# Tuning a nanobody against a Microbacteriaceae AMP-binding enzyme

The target, an AMP-binding enzyme from Microbacteriaceae (possibly a single domain): MERALASLPGCEACCAVALPDSKLGSIVAVVVEGDADALPTKAQMLGHLRAHLAPQFVPHRLYRAQLLPRTAGGKIRRAAVLDLVTAGEAVRL

The starting nanobody: QVQLQESGGGLVQPGGSLRLSCIASGRTSSILAMGWFRQVPGKERTFVSGIRFSTGKTYYVNSVKGRFTISRDRAKNTVYLQMNSLKPEDTAVYYCAALSLSSFEIYWGQGTQVTVSS

Structure prediction before any mutation:
């Protein structure tokens, strides 16, 4: 699912996380790295995801963050991205 | 981390029925959703039906609505596809797929052949 969004220009750096939801149990959110002015719109991101993913696999929420946390080797740290989202430090789109 | 095994394919006449099964094994506690895709030789896999595991919400491609029914048995980590009123254009290899929340990867089965021919 990360690869599906990453194929949209401007969304190359993104990370999927699982969030608890009171009605749905667990949902998938994707956090994209970038400034609001540089990123595609939410509608463009969702349209791209729906074109590339089966409907049961489409993420429930999108977020942006200016910078995604990485290891020294440059890999995005999924646990740290989840911490950003749960702390309210990522912007829900 | 998740292995999928399909079964239930075969040869049937037009108007006939088949029931496909897909059993998940390995790290199955984190499966968000499962579904069925099909592939005709020389073409890409296409979506057939899907289900969200926690809610049971179902999804269908228009060409199978009213004929195919997806269901799940959470205790057995199994998804089923009941295929009724089969047509020659339903002939394909049917693949099971699952999305795991532990990896956010989509896992695939090996496929089962469905042939609808008189």
């Amino acid at each position: 699912m990360e690869r599906a969004l990453a194929s949209l220009p401007g969304c190359e750096a993104c990370c999927a996380v699982a969030l608890p939801d009171s009605k749905l149990g667990s949902i998938v959110a994707v956090v994209v790295e970038g400034d609001a002015d540089a990123l595609p719109t939410k509608a463009q991101m969702l349209g791209h995801l729906r074109a590339h993913l089966a409907p049961q696999f489409v993420p429930h929420r999108l977020y942006r963050a200016q910078l995604l946390p990485r290891t020294a080797g440059g890999k995005i740290r999924r646990a740290a991205v989840l911490d950003l989202v749960t702390a309210g430090e990522a912007v829900r789109l | 981390q998740v292995q999928l095994q399909e079964s239930g394919g075969g040869l049937v006449q037009p108007g006939g029925s088949l029931r496909l099964s897909c059993i998940a094994s390995g790290r199955t506690s984190s499966i968000l959703a499962m579904g069925w895709f099909r592939q005709v030789p020389g073409k890409e896999r296409t979506f057939v039906s899907g289900i969200r595991f926690s809610t049971g919400k179902t999804y269908y491609v228009n060409s199978v609505k009213g004929r195919f029914t997806i269901s799940r048995d959470r205790a057995k980590n199994t998804v089923y596809l009941q295929m009724n009123s089969l047509k020659p254009e339903d002939t394909a290899v049917y693949y099971c797929a699952a999305l795991s929340l532990s990896s956010f990867e989509i896992y695939w089965g090996q496929g089962t052949q469905v042939t609808v021919s008189s």

Numbering is sequential along each chain, with no antibody scheme. All structures and binding effects here are predicted rather than measured.

The site has two main patches. The target's Ala54, Pro55, Gln56 and Phe57 meet the nanobody's CDRs and its framework residues Phe37 and Phe47. The target's strand residues Ala16, Val17, Ala18 and Val28, together with helical Arg78, receive CDR3. CDR2 also reaches a target loop at Leu24.

## Trial 1: T55D+F104R

Prediction places T55D+F104R far below the starting design. Originally, CDR2's Thr55 rests on target Leu24, and CDR3's Phe104 covers the strand patch and target Arg78. The variant cannot be placed reliably. Both changes put charge against nonpolar surface, which is probably costly, but their effects cannot be separated.

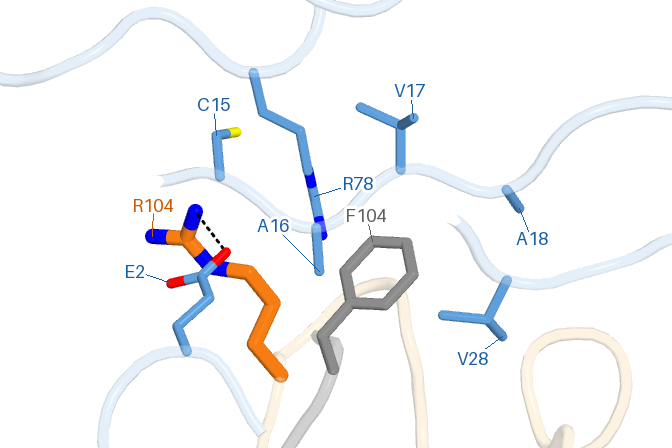
F104R beside target Ala16, Val17, Ala18, Val28 and Arg78, with the old side chain gray, the new one orange and target residues blue. Only one of the repeated predictions is pictured each time, with dashes for its possible hydrogen bonds; the text follows the consensus of the predictions, so the two can differ.

## Trial 2: G35D+G50K+F104Y

Against the start, G35D+G50K+F104Y loses heavily on predicted affinity. The binder's Gly35 (CDR1) and Gly50 (CDR2) only graze target Gln56, and charged side chains may crowd that area. Tyrosine keeps the ring at binder position 104 but brings a hydroxyl to the greasy strand patch. Without a dependable model of the complex, these remain guesses.

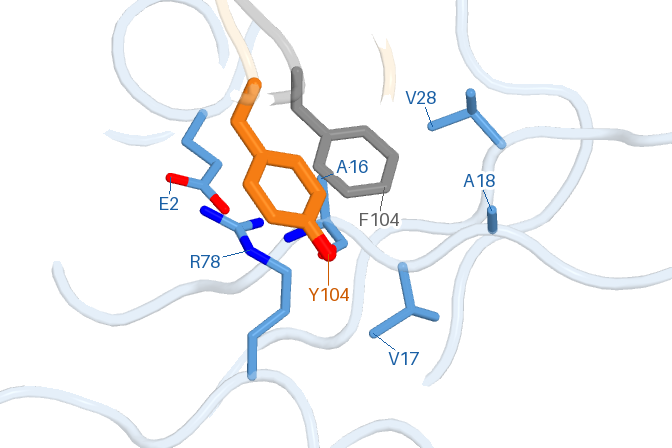
F104Y laid onto the earlier design's pose, near target Ala16, Val17, Ala18, Val28 and Arg78.

## Trial 3: M34L+R52L+Y59T

M34L+R52L+Y59T is expected to bind worse than the start. CDR1's Met34 originally has little contact with the target, while in CDR2, Arg52 lies against target Gln56 and Tyr59 against Pro55 and Gln56. The variant's placement is uncertain, but a short threonine plausibly fails to cover what the tyrosine ring does.

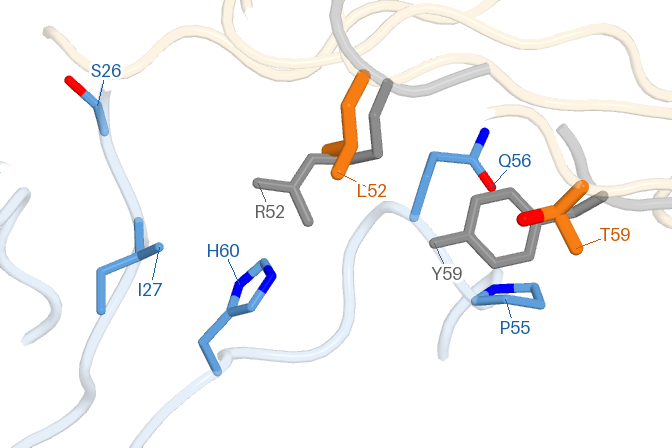
R52L+Y59T with target Ser26, Ile27, Pro55, Gln56 and His60.

## Trial 4: R52S+F104A

The modelled interaction of R52S+F104A loses strength against the start. Both changes shorten side chains that touch the target, one at Gln56 and the other across the strand patch. No clear binding arrangement emerges, and lost packing is a reasonable suspect.

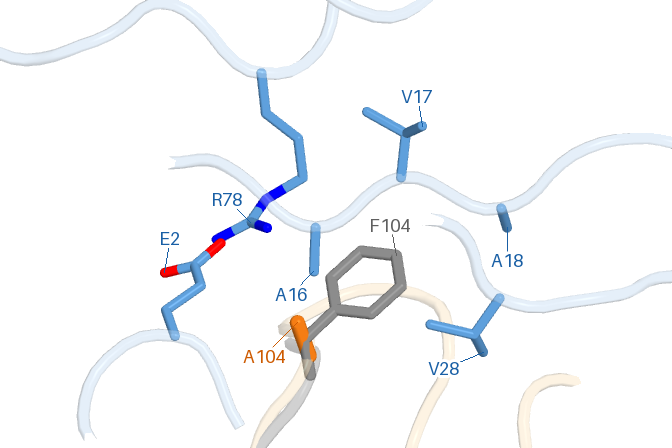
F104A with target Ala16, Val17, Ala18, Val28 and Arg78.

## Trial 5: L32Y+G50Y+F104W

The calculation puts L32Y+G50Y+F104W far below the start. CDR1's Leu32 originally just brushes target Ser26 and Val28. Here it grows along with the binder's Gly50, near target Gln56, and Phe104, on the strand patch. The combined bulk may not fit, though there is no trustworthy structure to show where.

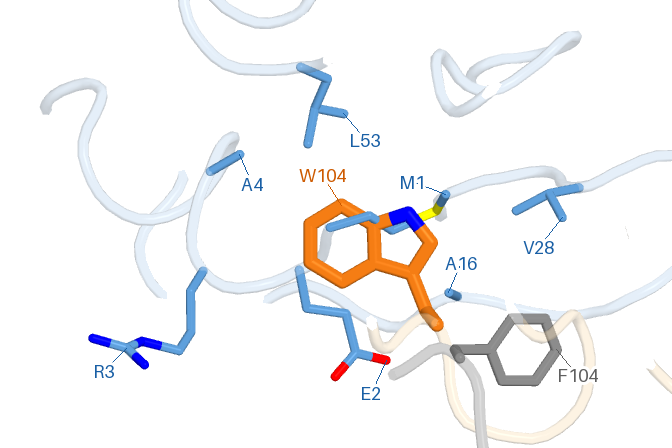
F104W superimposed on the earlier design's pose, with target Met1, Arg3, Ala16, Val28 and Leu53.

## Trial 6: S54G

S54G roughly ties with the start on predicted affinity and is not kept. CDR2's Ser54 hydrogen-bonds to the backbone of target Leu24, whereas glycine hardly reaches that residue. The bond seems to be worth little, perhaps because water can satisfy the same groups.

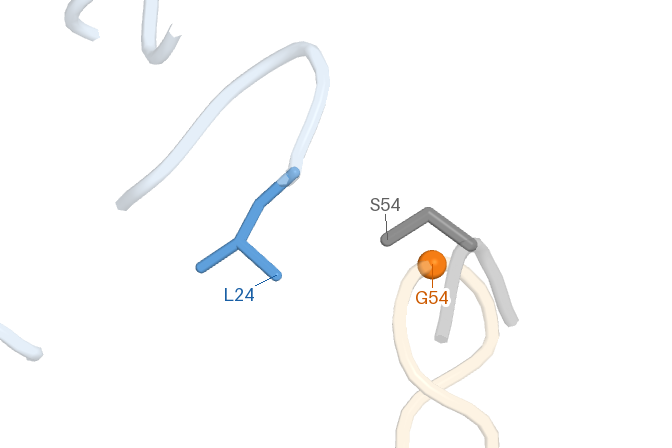
S54G next to target Leu24.

## Trial 7: A98W

A98W is predicted to be a worse binder than the start. At this CDR3 position, alanine and tryptophan alike only skim target Phe57. Elsewhere, binder Glu105 gains a salt bridge to target Arg3, while binder Leu101 loses its packing on target Ala18. The large ring may rearrange the loop without adding useful contact of its own.

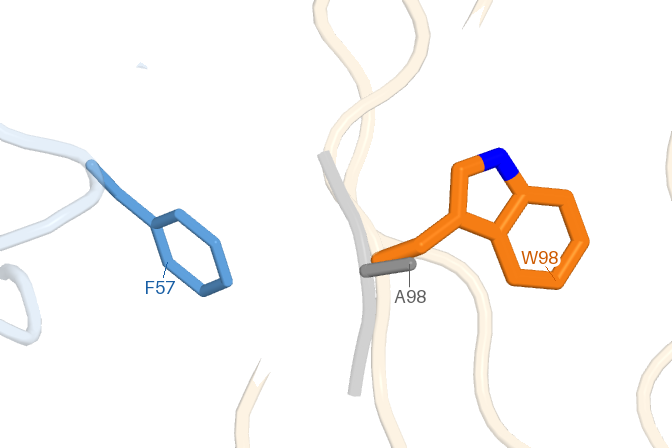
A98W next to target Phe57.

## Trial 8: L32T+Y59N+A98M

With L32T+Y59N+A98M, the computed interaction is far weaker than at the start. Of the replaced binder residues, only Tyr59 makes substantial contact, with target Pro55 and Gln56. Losing its ring could matter, but the new geometry is unresolved and the other changes may contribute.

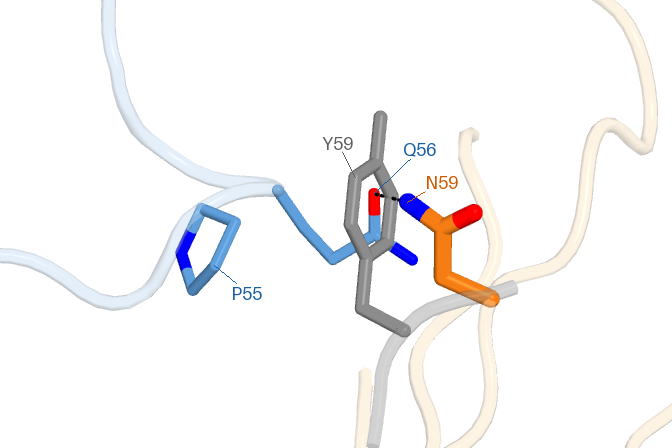
Y59N with target Pro55 and Gln56.

## Trial 9: R52I+S103T

Prediction places R52I+S103T above the start, making it the best design so far. Binder Ile52 sits against target Gln56 as arginine did, and Thr103, like serine, scarcely meets target Arg78. The new contacts appear elsewhere: binder Leu99 reaches target Met1, and binder Glu105 forms a salt bridge with target Arg3. The beta-branched side chains may settle the loops favorably, but neither change can take the credit alone.

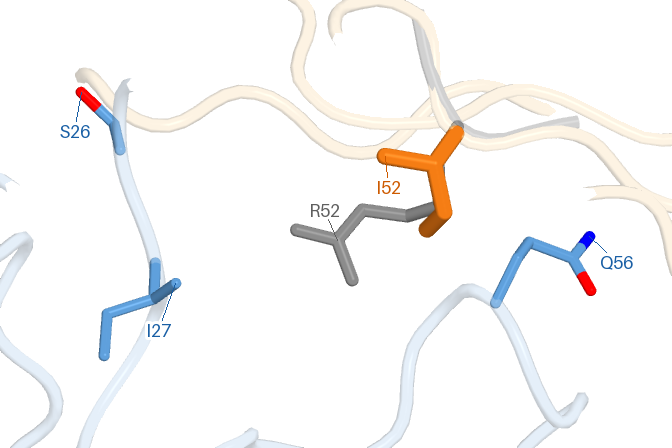
R52I with target Ser26, Ile27 and Gln56.

## Trial 10: I52R+S54G+F104L

Against the best design so far, I52R+S54G+F104L loses on predicted affinity. The binder's restored Arg52 hydrogen-bonds to target His60 and the backbone of Gln56 and Val58. However, binder Gly54 gives up the bond to target Leu24, and Leu104 misses target Ala18. The salt bridge to target Arg3 also goes, as does a backbone hydrogen bond from binder Met34 to target Gln56. Arginine's new bonds apparently cannot offset these losses.

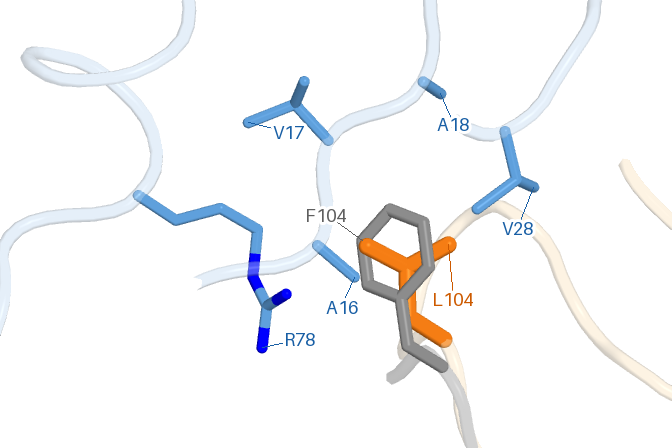
F104L with target Ala16, Val17, Ala18, Val28 and Arg78.

## Trial 11: A33L+M34Y

A33L+M34Y is expected to bind far worse than the best design so far. In CDR1, Ala33 nestles against target Gln56 and Phe57, and the Met34 backbone bonds to that same glutamine. Larger side chains may push the surfaces apart or distort the loop, although the variant yields no reliable complex to inspect.

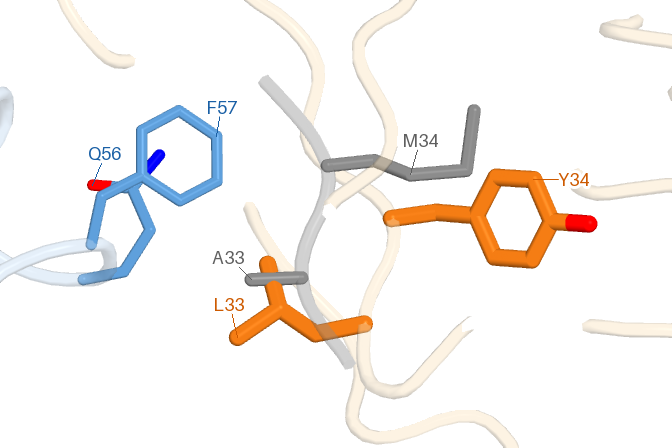
A33L+M34Y with target Gln56 and Phe57.

## Trial 12: Y59I

The modelled interaction of Y59I is weaker than that of the best design so far. Binder Ile59 still touches target Pro55 and Gln56, so the contacts alone do not explain the drop. Aromatic rings often stack well on proline, which could account for it and would fit the earlier threonine and asparagine variants.

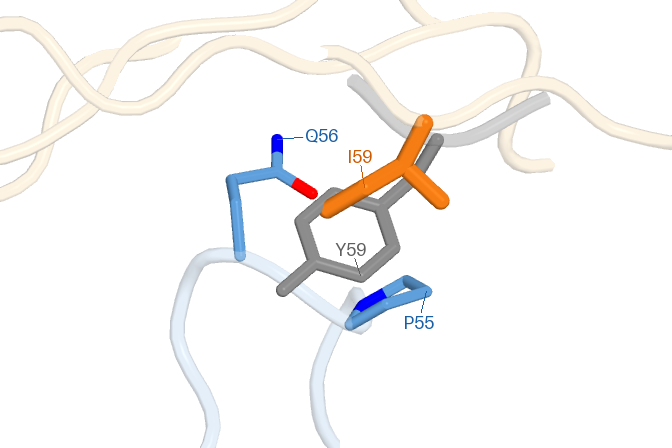
Y59I with target Pro55 and Gln56.

## Trial 13: I106W

The calculation puts I106W far below the best design so far. CDR3's Ile106 leans on target Phe57, and with tryptophan there the nanobody has no convincing placement. Since both side chains are hydrophobic, size or shape is the likely problem.

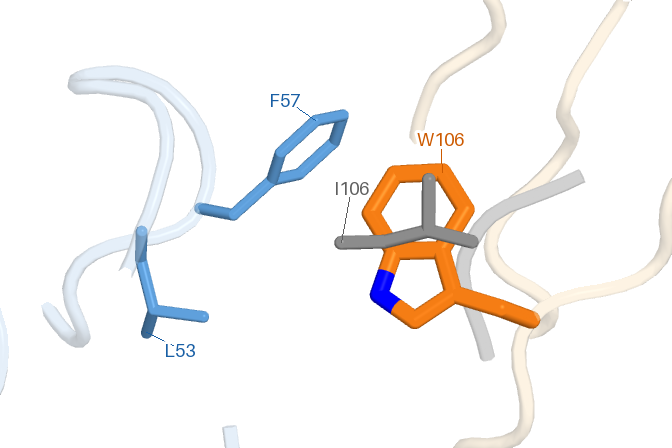
I106W with target Leu53 and Phe57.

## Trial 14: L32F

Against the best design so far, L32F wins on predicted affinity and is carried forward. Where leucine only brushes target Ser26 and Val28, binder Phe32 presses against target Val28 and His60. The longer, flat side chain seems to fill space that leucine leaves open.

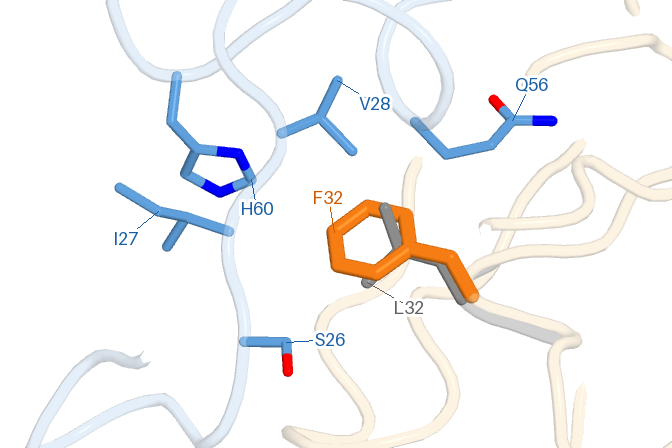
L32F with target Ser26, Ile27, Val28, Gln56 and His60.

## Trial 15: F32L+I52N+T103V

F32L+I52N+T103V is predicted to bind far worse than the best design so far. It removes the ring that reaches target Val28 and His60, puts a polar group beside target Gln56, and drops a hydroxyl near target Arg78. The new contacts are uncertain. Undoing L32F probably explains part of the loss.

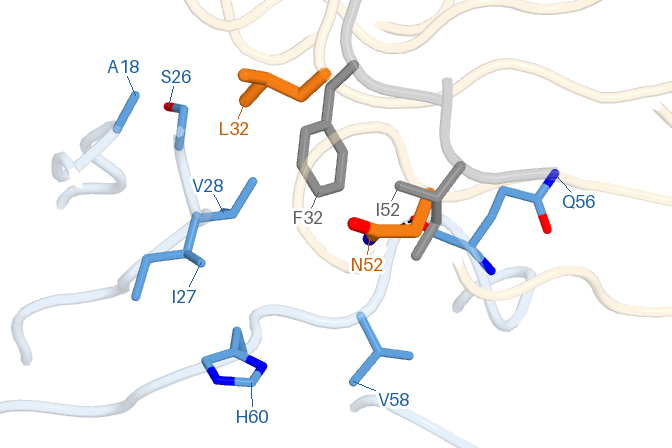
F32L+I52N with target Ser26, Ile27, Val28, Gln56 and His60.

## Trial 16: A33S+S54G+T55G

The computed interaction of A33S+S54G+T55G gains strength over the best design so far, and all three changes are kept. Binder Ser33 retains alanine's packing on target Gln56 and Phe57 and adds a hydrogen bond to the Gln56 backbone, while binder Met34 loses its bond to that residue. The new glycines largely let go of target Leu24. Serine's bond or a more flexible CDR2 could be responsible; S54G alone was about neutral in the starting design.

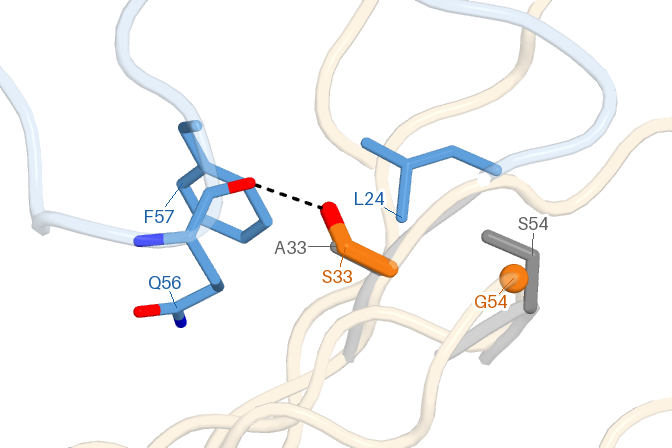
A33S+S54G with target Leu24, Gln56 and Phe57.

## The final design

The best design overall comes from trial 16. It carries L32F+A33S+R52I+S54G+T55G+S103T, has a confidently modelled interface, and is predicted to bind far better than the start.

Its sequence: QVQLQESGGGLVQPGGSLRLSCIASGRTSSIFSMGWFRQVPGKERTFVSGIIFGGGKTYYVNSVKGRFTISRDRAKNTVYLQMNSLKPEDTAVYYCAALSLSTFEIYWGQGTQVTVSS

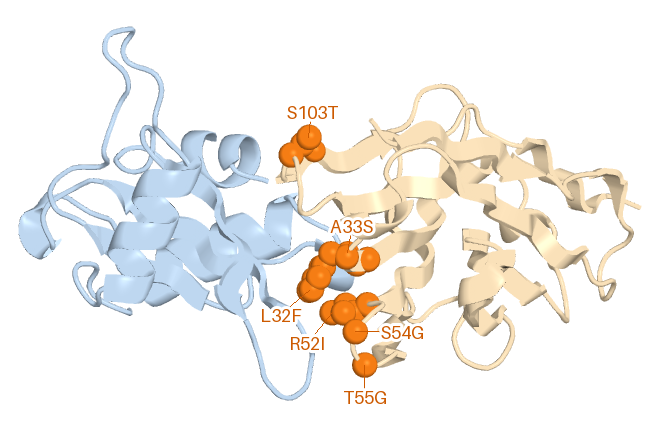
The whole final complex, with the target pale blue, the binder pale orange and side chains that differ from the start as orange spheres.

## What this target wants from a binder

The predictions favor a largely hydrophobic interface. The binder's Phe37, Phe47, Ala97, Leu99 and Ile106 gather around target Ala54, Pro55 and Phe57, with binder Tyr59 covering Pro55 and Gln56. The binder's Phe104 and Leu101 hold the strand patch, and its Phe32 extends the packing over target Ile27, Val28 and His60. Phenylalanine is the safest choice at binder position 104: every variant replacing it fares worse, though always with other changes present.

Near target Gln56, the favored designs have a small residue at binder position 33, with serine able to bond to the target backbone, and isoleucine at 52. Binder Glu105 supplies a salt bridge to target Arg3, while close contact with target Leu24 appears dispensable.

In the binder, the predictions argue against tryptophan at 98 or 106 and against losing the ring at 59. More tentatively, since the evidence comes from combined changes, they discourage bulk at 33 and 34, charge at 35 or 104, and large side chains at 50.